# Reshaping a minibinder against a DUF5329 protein

The target is a DUF5329 domain-containing protein from Pseudomonadota.

Target sequence: MKRLALVVLWFAASALAGPAPPPVVAREVAQLFTALEQSGCDFQRNGSWHTAAEASAHLRRKYDYLLKKGLVTSSERFIQLAASRSSLSGQPYHVRCGDAAPVESSTWFGRRLVEIRARAGALAH

Starting binder sequence: MSESEMLEVKIILIVLDLYGDLKDKVRQKEAALAGGDAEDAARTEREIEEIKEMIAVLEEIMRRAMQ

Computed backbone of the complex, before any changes:
Amino acid sequence: MKRLALVVLWFAASALAGPAPPPVVAREVAQLFTALEQSGCDFQRNGSWHTAAEASAHLRRKYDYLLKKGLVTSSERFIQLAASRSSLSGQPYHVRCGDAAPVESSTWFGRRLVEIRARAGALAH
Amino acid sequence: MSESEMLEVKIILIVLDLYGDLKDKVRQKEAALAGGDAEDAARTEREIEEIKEMIAVLEEIMRRAMQ
């Protein structure tokens, strides 16, 4: 179990090639992961709910691979490729925070990205 | 990016999702056993084996493509 997941990620890591993302994109994606990890929300994949920590680990595996391929050209692209839907089924991921109705993961991450950018703009003043 | 590289990316992302699904089904089986639901545990075990087979096929495709 741990060995198979690590083999796939290690295998993908060994094929390093693509260009690094812009520094602003790397910062924004790191802040998206922090927002998820600190949210206390649950993340749904294929009908099953996961803790924020579990969801973060899953999405980090996808992110690490996409980085090596040079595919994280924007924070929106990361959300689209990794955090929005299952690559196998095409079904959207969902986020549920407390008693609130679930929302699609793309919407949740998109809102976090707006907040992140607003804070960055406020600091520039 | 070539069509071959885009196909590789899609396959790897699918394999990563399948490893997540596998972990989910293992937890489901463990919960079924703890709750004494042998029928659900057996069904879940068959789903686990199907996921393992899909992973094995996709990983073999990738291994051959990299040679």
């Amino acid at each position: 179990m741990k060995r198979l997941a690590l083999v796939v990620l290690w295998f993908a890591a060994s094929a390093l090639a693509g260009p690094a993302p812009p520094p602003v994109v790397a910062r924004e994606v790191a802040q998206l992961f922090t927002a998820l990890e600190q949210s206390g929300c649950d993340f749904q994949r294929n009908g099953s709910w996961h803790t924020a920590a579990e969801a973060s680990a899953h999405l980090r595996r996808k992110y690490d691979y996409l980085l090596k391929k040079g595919l994280v050209t924007s924070s929106e692209r990361f959300i689209q490729l990794a955090a929005s839907r299952s690559s196998l089924s095409g079904q959207p991921y969902h986020v549920r925070c407390g008693d609130a109705a679930p929302v699609e993961s793309s919407t949740w991450f998109g809102r976090r990205l707006v907040e992140i950018r607003a804070r960055a703009g406020a600091l520039a003043h | 990016m070539s069509e071959s590289e885009m196909l590789e990316v899609k396959i790897i992302l699918i394999v990563l999702d399948l490893y997540g699904d596998l972990k989910d089904k293992v937890r489901q089986k463990e919960a079924a056993l703890a709750g004494g639901d042998a029928e659900d545990a057996a069904r879940t075990e068959r789903e686990i084996e199907e996921i393992k087979e899909m992973i094995a096929v996709l990983e073999e495709i990738m291994r051959r493509a990299m040679q």

Every structure and every effect on binding described here comes from computation, not from measurement.

## Along the binder's first helix

The first variant, p.Ile12Thr, is predicted to be beneficial. Binder position 12, in the first helix, rests against target Tyr65 with either residue, so the contacts do not explain the gain. Threonine keeps the branched shape of isoleucine but is smaller and more polar, which may suit this spot. The variant becomes the baseline, the design on which further changes are made.

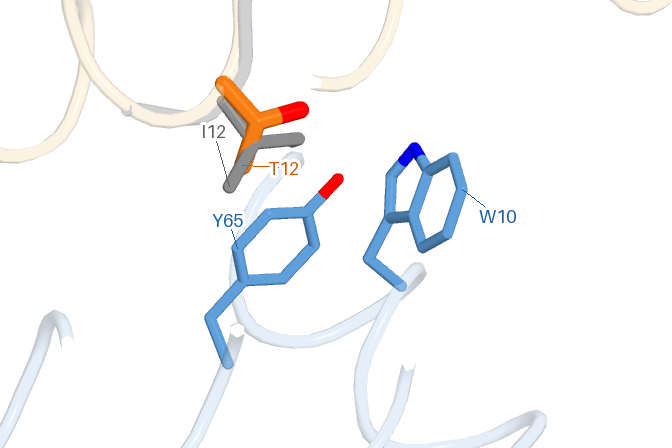
The p.Ile12Thr change, with the old side chain in gray, the new one in orange, and target Trp10 and Tyr65 in blue. In every panel, a dashed line is a polar contact in that particular model; some don't hold up in repeat predictions, and the text doesn't count them.

Combining p.Asp21Gln with p.Glu59Tyr is predicted to be neutral, and neither is kept. Binder Asp21 forms a salt bridge with target Arg45 and a hydrogen bond with target Asn46, whereas glutamine only leans on Asn46. The binder's Gly20 also loses its backbone bond to Arg45, but its Asp17 gains hydrogen bonds to target Ser86 and Leu88, perhaps compensating. Position 59, in the binder's second helix, makes no lasting contact either way.

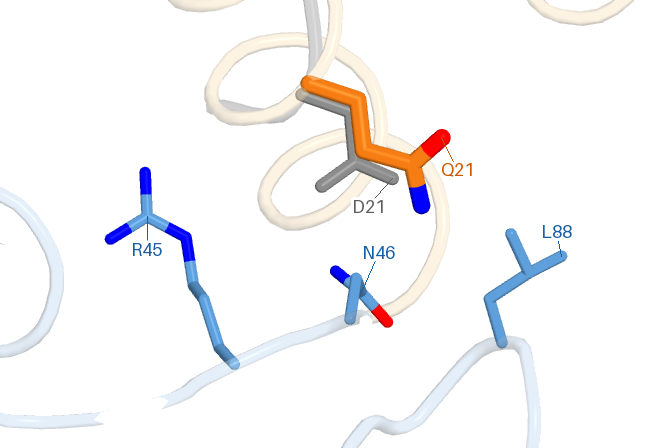
The p.Asp21Gln change beside target Arg45, Asn46 and Leu88.

With p.Glu8Ala and p.Asp17Tyr, predicted affinity decreases sharply. The variant cannot be placed reliably on the target, so only the old contacts offer clues. Binder Glu8 merely grazes the target in the baseline, while Asp17 pairs with target Lys62 and hydrogen-bonds to His58, Tyr93 and the Ser87 backbone. Losing that network is the likelier cause, though the changes are not tested separately.

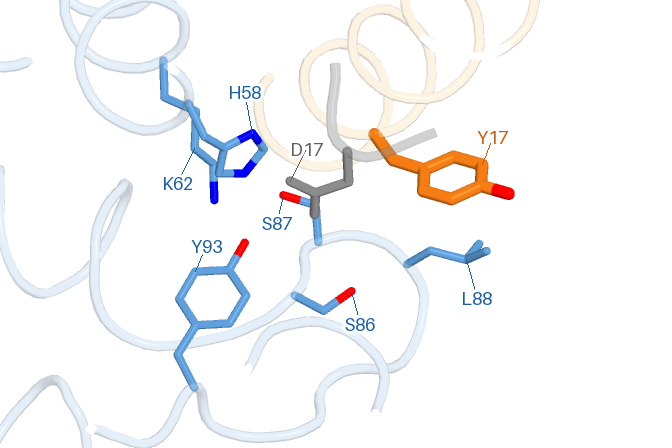
The p.Asp17Tyr change among target His58, Lys62, Ser87 and Tyr93.

The pair p.Asp17Glu and p.Arg27Lys is predicted to boost binding. Longer by one carbon, binder Glu17 bridges to target Arg45 as well as Lys62 and fits against Ser86, Leu88 and Tyr93. It keeps the hydrogen bonds to Tyr93 and Ser87 but gives up the one to His58. Binder Lys27 preserves arginine's salt bridge with target Glu54. The contacts point to glutamate's reach, without isolating it, and both changes enter the baseline.

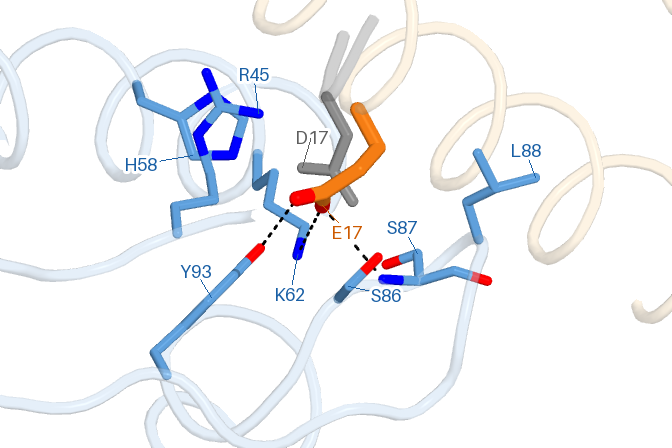
The p.Asp17Glu change with target Arg45, His58, Lys62, Ser86, Ser87, Leu88 and Tyr93.

## Facing the target helix from Glu54 to Lys69

On its own, p.Val9Leu scores far below the baseline. Binder Val9 nestles against target Tyr65 and Leu71, but leucine retains only the Leu71 contact. Both side chains are hydrophobic, so shape probably matters here: leucine is longer and branches farther from the backbone.

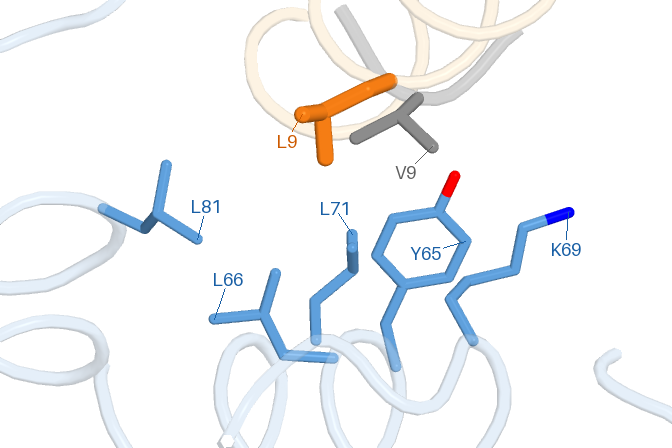
The p.Val9Leu change near target Tyr65, Leu66, Lys69, Leu71 and Leu81.

Together, p.Leu16Tyr and p.Glu17Val are predicted to be strongly deleterious, and no trustworthy model of the complex emerges. Binder Leu16 ordinarily lies against target Lys62, the same residue whose charge Glu17 meets. Valine cannot form a salt bridge, and tyrosine may crowd the site, so either change could be responsible.

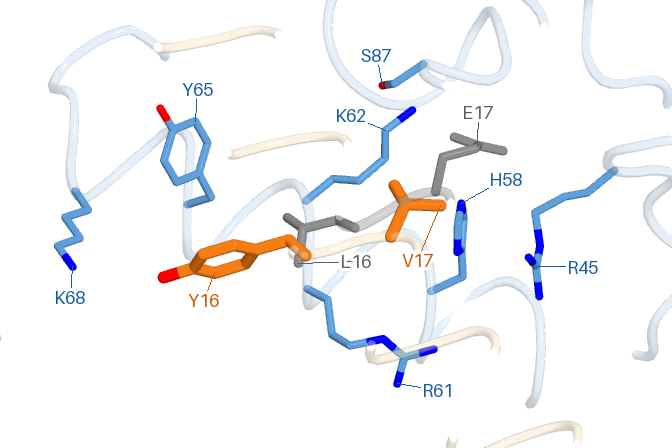
The p.Leu16Tyr and p.Glu17Val changes with target Arg45, His58, Arg61, Lys62 and Tyr65.

The variant p.Gly20Phe scores about level with the baseline and is not adopted. Binder Gly20 offers a backbone hydrogen bond to target Arg45, whereas phenylalanine spreads across target Arg45, His50, Glu54 and His58. Meanwhile, binder Glu17 shifts its packing from target Leu88 and Tyr93 to His58, Lys62 and Ser87, and binder Asp21 loses its bond to target Asn46. The added surface seems to be offset by disturbance to the neighbors.

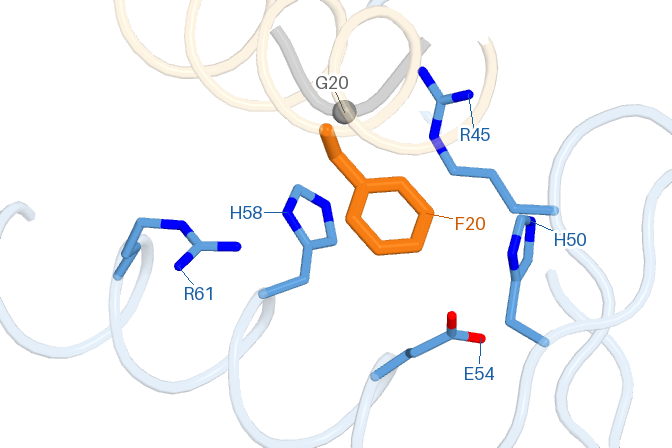
The p.Gly20Phe change beside target Arg45, His50, Glu54, His58 and Arg61.

Introducing p.Thr12Phe is predicted to diminish binding. In the current baseline, binder Thr12 touches target Phe11 and Tyr65 and also hydrogen-bonds to Tyr65. Phenylalanine, which has no hydroxyl, keeps only the packing with Tyr65. A close approach of like charges, binder Lys23 and target Arg61, also disappears, apparently without making up for the loss.

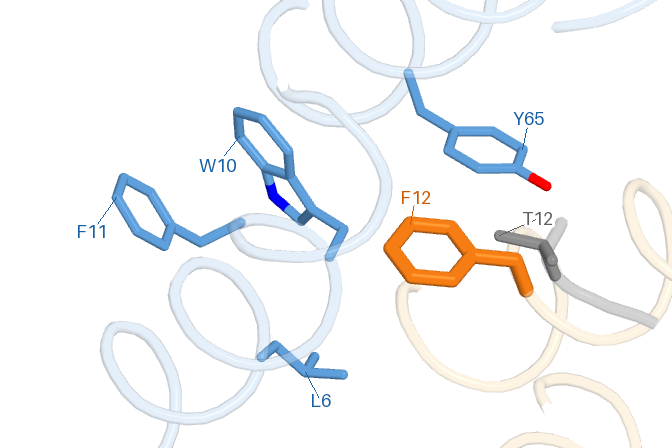
The p.Thr12Phe change near target Leu6, Trp10, Phe11 and Tyr65.

## The polar patch around target Arg45 and Lys62

A variant carrying p.Glu17Tyr and p.Lys23Phe is far inferior by the score, and its position on the target is uncertain. Replacing binder Lys23 removes a positive charge near target Arg61, which in principle could help. Tyrosine at binder position 17, however, puts a bulky neutral ring where a carboxylate meets target Arg45 and Lys62. Both Tyr17 variants fare badly, although each has a second change.

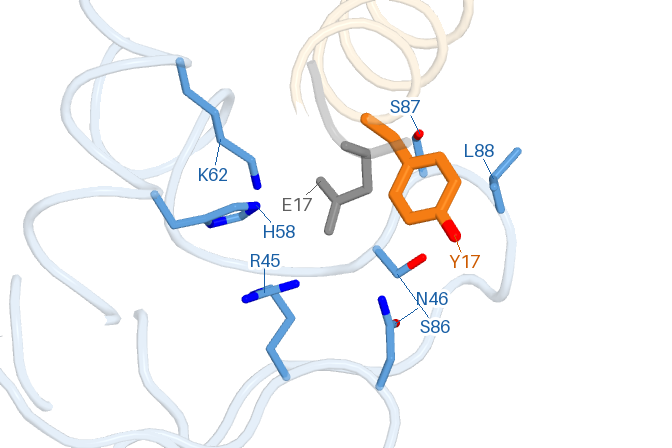
The p.Glu17Tyr change among target Arg45, Asn46, His58, Lys62 and Ser87.

Made alone, p.Asp21Gln is predicted to be deleterious. Glutamine only brushes target Arg45 and Asn46, and binder Glu17 and Gly20 lose their own links to Arg45. Binder Asp21 may therefore hold that arginine in place for its neighbors. The earlier neutral variant with this change has Asp17, with no Arg45 bridge to lose, and also carries Tyr59. Either difference might account for the contrast.

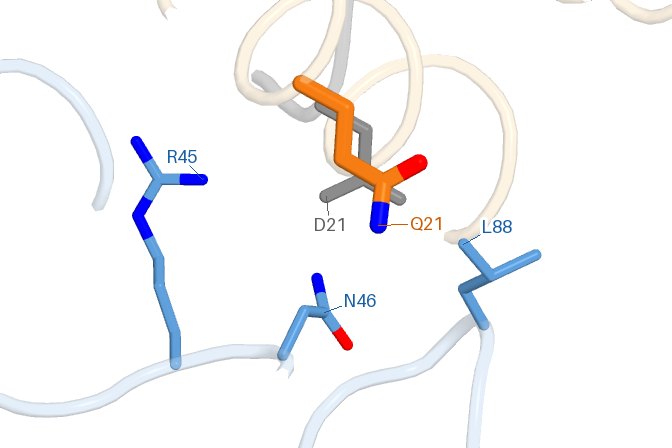
The p.Asp21Gln change with target Arg45, Asn46 and Leu88.

When p.Met1Leu accompanies p.Asp21Ser, predicted affinity decreases. At the binder's N-terminus, leucine touches target Leu71 as methionine does. The short, uncharged Ser21 scarcely reaches target Arg45 and Asn46. Binder Ile14 also parts from target Leu88, and binder Lys23 from target Arg61. The missing carboxylate is the more plausible cause, in line with the preceding variant.

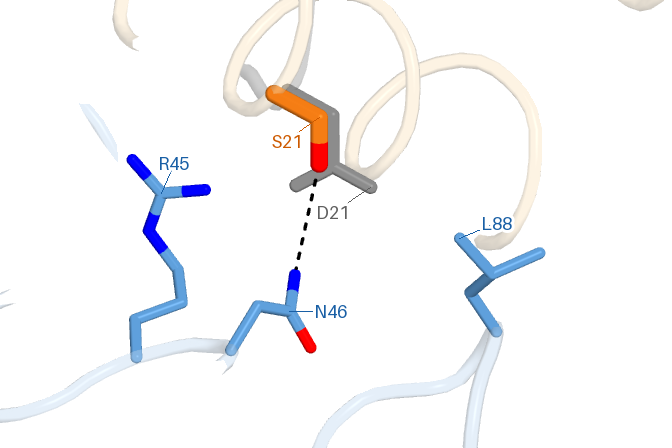
The p.Asp21Ser change beside target Arg45, Asn46 and Leu88.

The single change p.Glu17Gln is predicted to diminish binding greatly, leaving no dependable bound arrangement. Glutamine is almost the same size as glutamate and can still form hydrogen bonds, but it is uncharged. This is the clearest sign that binder position 17 needs a negative charge to meet target Arg45 and Lys62.

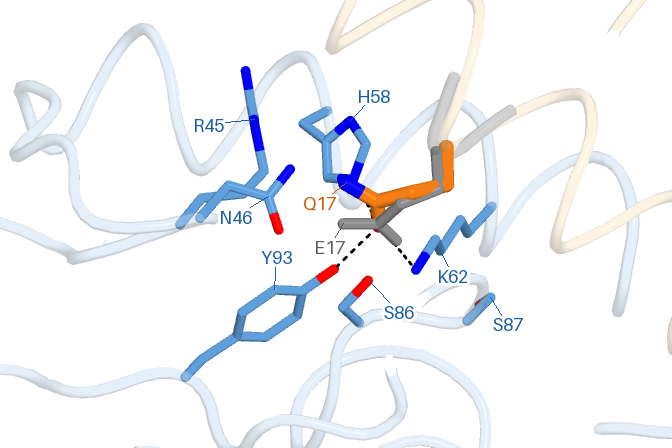
The p.Glu17Gln change among target Arg45, His58, Lys62, Ser87 and Tyr93.

## Between target Tyr65 and the Ser87 loop

Pairing p.Leu13Ile with p.Glu17Asp gives a variant that scores far below the baseline. Binder Ile13 keeps leucine's contacts with target Lys62 and Leu66 and adds Tyr65 and Ser87, while the backbone of binder Ile14 gains a bond to Ser87. The shorter Asp17 still pairs with target Lys62 and regains His58, but loses Arg45, Ser86, Leu88 and Tyr93. Since earlier designs tolerate aspartate, isoleucine's different branching may share the blame despite its new contacts.

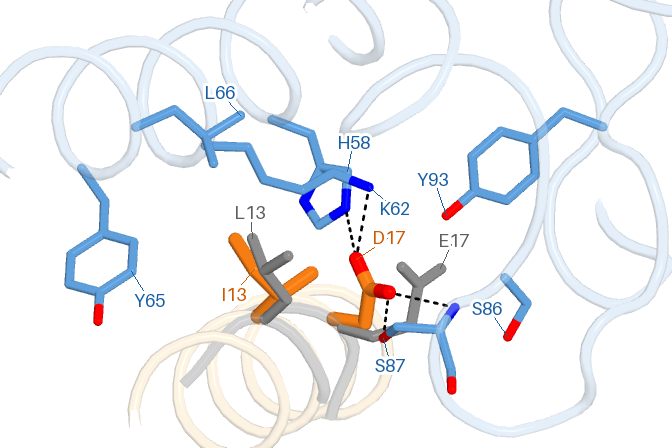
The p.Leu13Ile and p.Glu17Asp changes with target His58, Lys62, Tyr65, Leu66, Ser87 and Tyr93.

The variant p.Thr12Glu is inferior by the score. Glutamate still lies against target Tyr65 but lacks threonine's hydrogen bond to it and the contact with target Phe11. Binder Glu17 also slips away from target Leu88. With isoleucine, phenylalanine and glutamate each trailing threonine, this position appears to prefer a small, uncharged polar side chain.

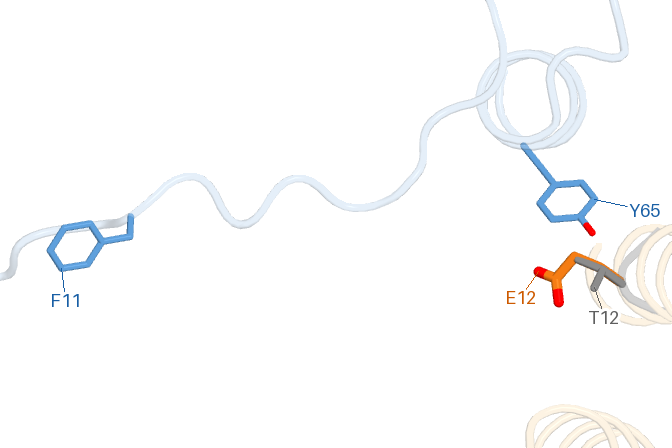
The p.Thr12Glu change beside target Phe11 and Tyr65.

With p.Leu13Asp and p.Glu17Gln, predicted affinity decreases steeply, and no convincing placement of the binder is found. Aspartate puts a charge where binder Leu13 makes nonpolar contact with target Lys62 and Leu66, which is probably unfavorable. Yet p.Glu17Gln alone already causes a large predicted loss, so this variant says little about position 13.

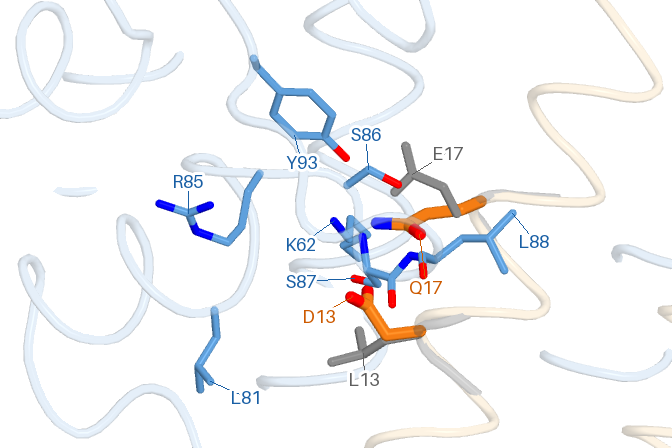
The p.Leu13Asp and p.Glu17Gln changes, laid onto the earlier design's pose, with target Lys62, Leu81, Ser87 and Tyr93.

The combination of p.Ile14Tyr and p.Leu16Asn is predicted to be highly deleterious. Binder Tyr14 stays against target Leu88 and trades isoleucine's packing with Ser87 for a backbone hydrogen bond. Binder Asn16 loses leucine's contact with target Lys62 and only skims the surface nearby. Binder Leu13 and Glu17 gain packing with target Tyr65 and Lys62, respectively, but Glu17 loses its Arg45 bridge and its packing with Leu88 and Tyr93. Either change may act partly by unsettling that glutamate.

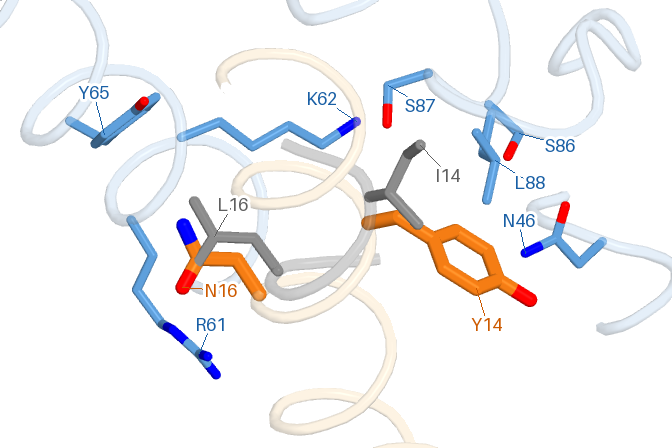
The p.Ile14Tyr and p.Leu16Asn changes near target Arg61, Lys62, Tyr65, Ser87 and Leu88.

## The interface as a whole

The best design carries p.Ile12Thr, p.Asp17Glu and p.Arg27Lys. It scores far above the starting binder, and its interface is modelled with confidence.

Final binder sequence: MSESEMLEVKITLIVLELYGDLKDKVKQKEAALAGGDAEDAARTEREIEEIKEMIAVLEEIMRRAMQ

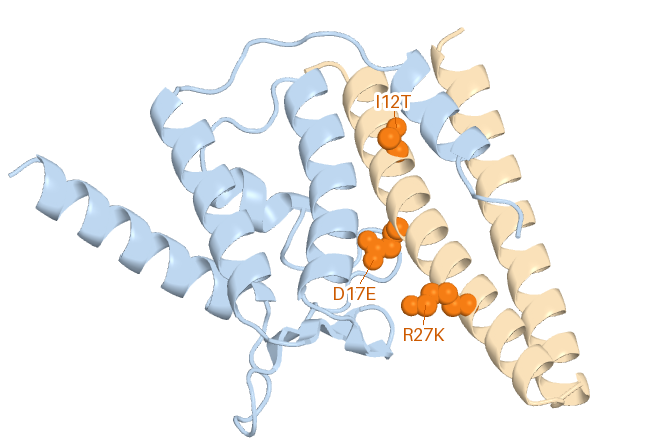
The final complex, with the target in pale blue, the binder in pale orange, and the side chains that differ from the start as orange spheres.

The predictions favor a binder helix anchored by an acid at position 17, preferably glutamate, which reaches both Arg45 and Lys62 of the target. Binder Asp21 supports this network. Binder Asp24, never varied, also pairs with target Arg45, while binder Glu8 and Lys27 form outlying salt bridges with target Lys69 and Glu54.

Beside these charges, fit appears to count for more than bulk. The favored binder has a compact valine at position 9 and a small, polar threonine at 12, both against target Tyr65. It keeps the aliphatic Leu13, Ile14 and Leu16, although these are varied only in pairs with other changes. The predictions argue against removing the charge at 17 or 21, enlarging 9 or 12, and making nearby changes that pull Glu17 away from target Arg45.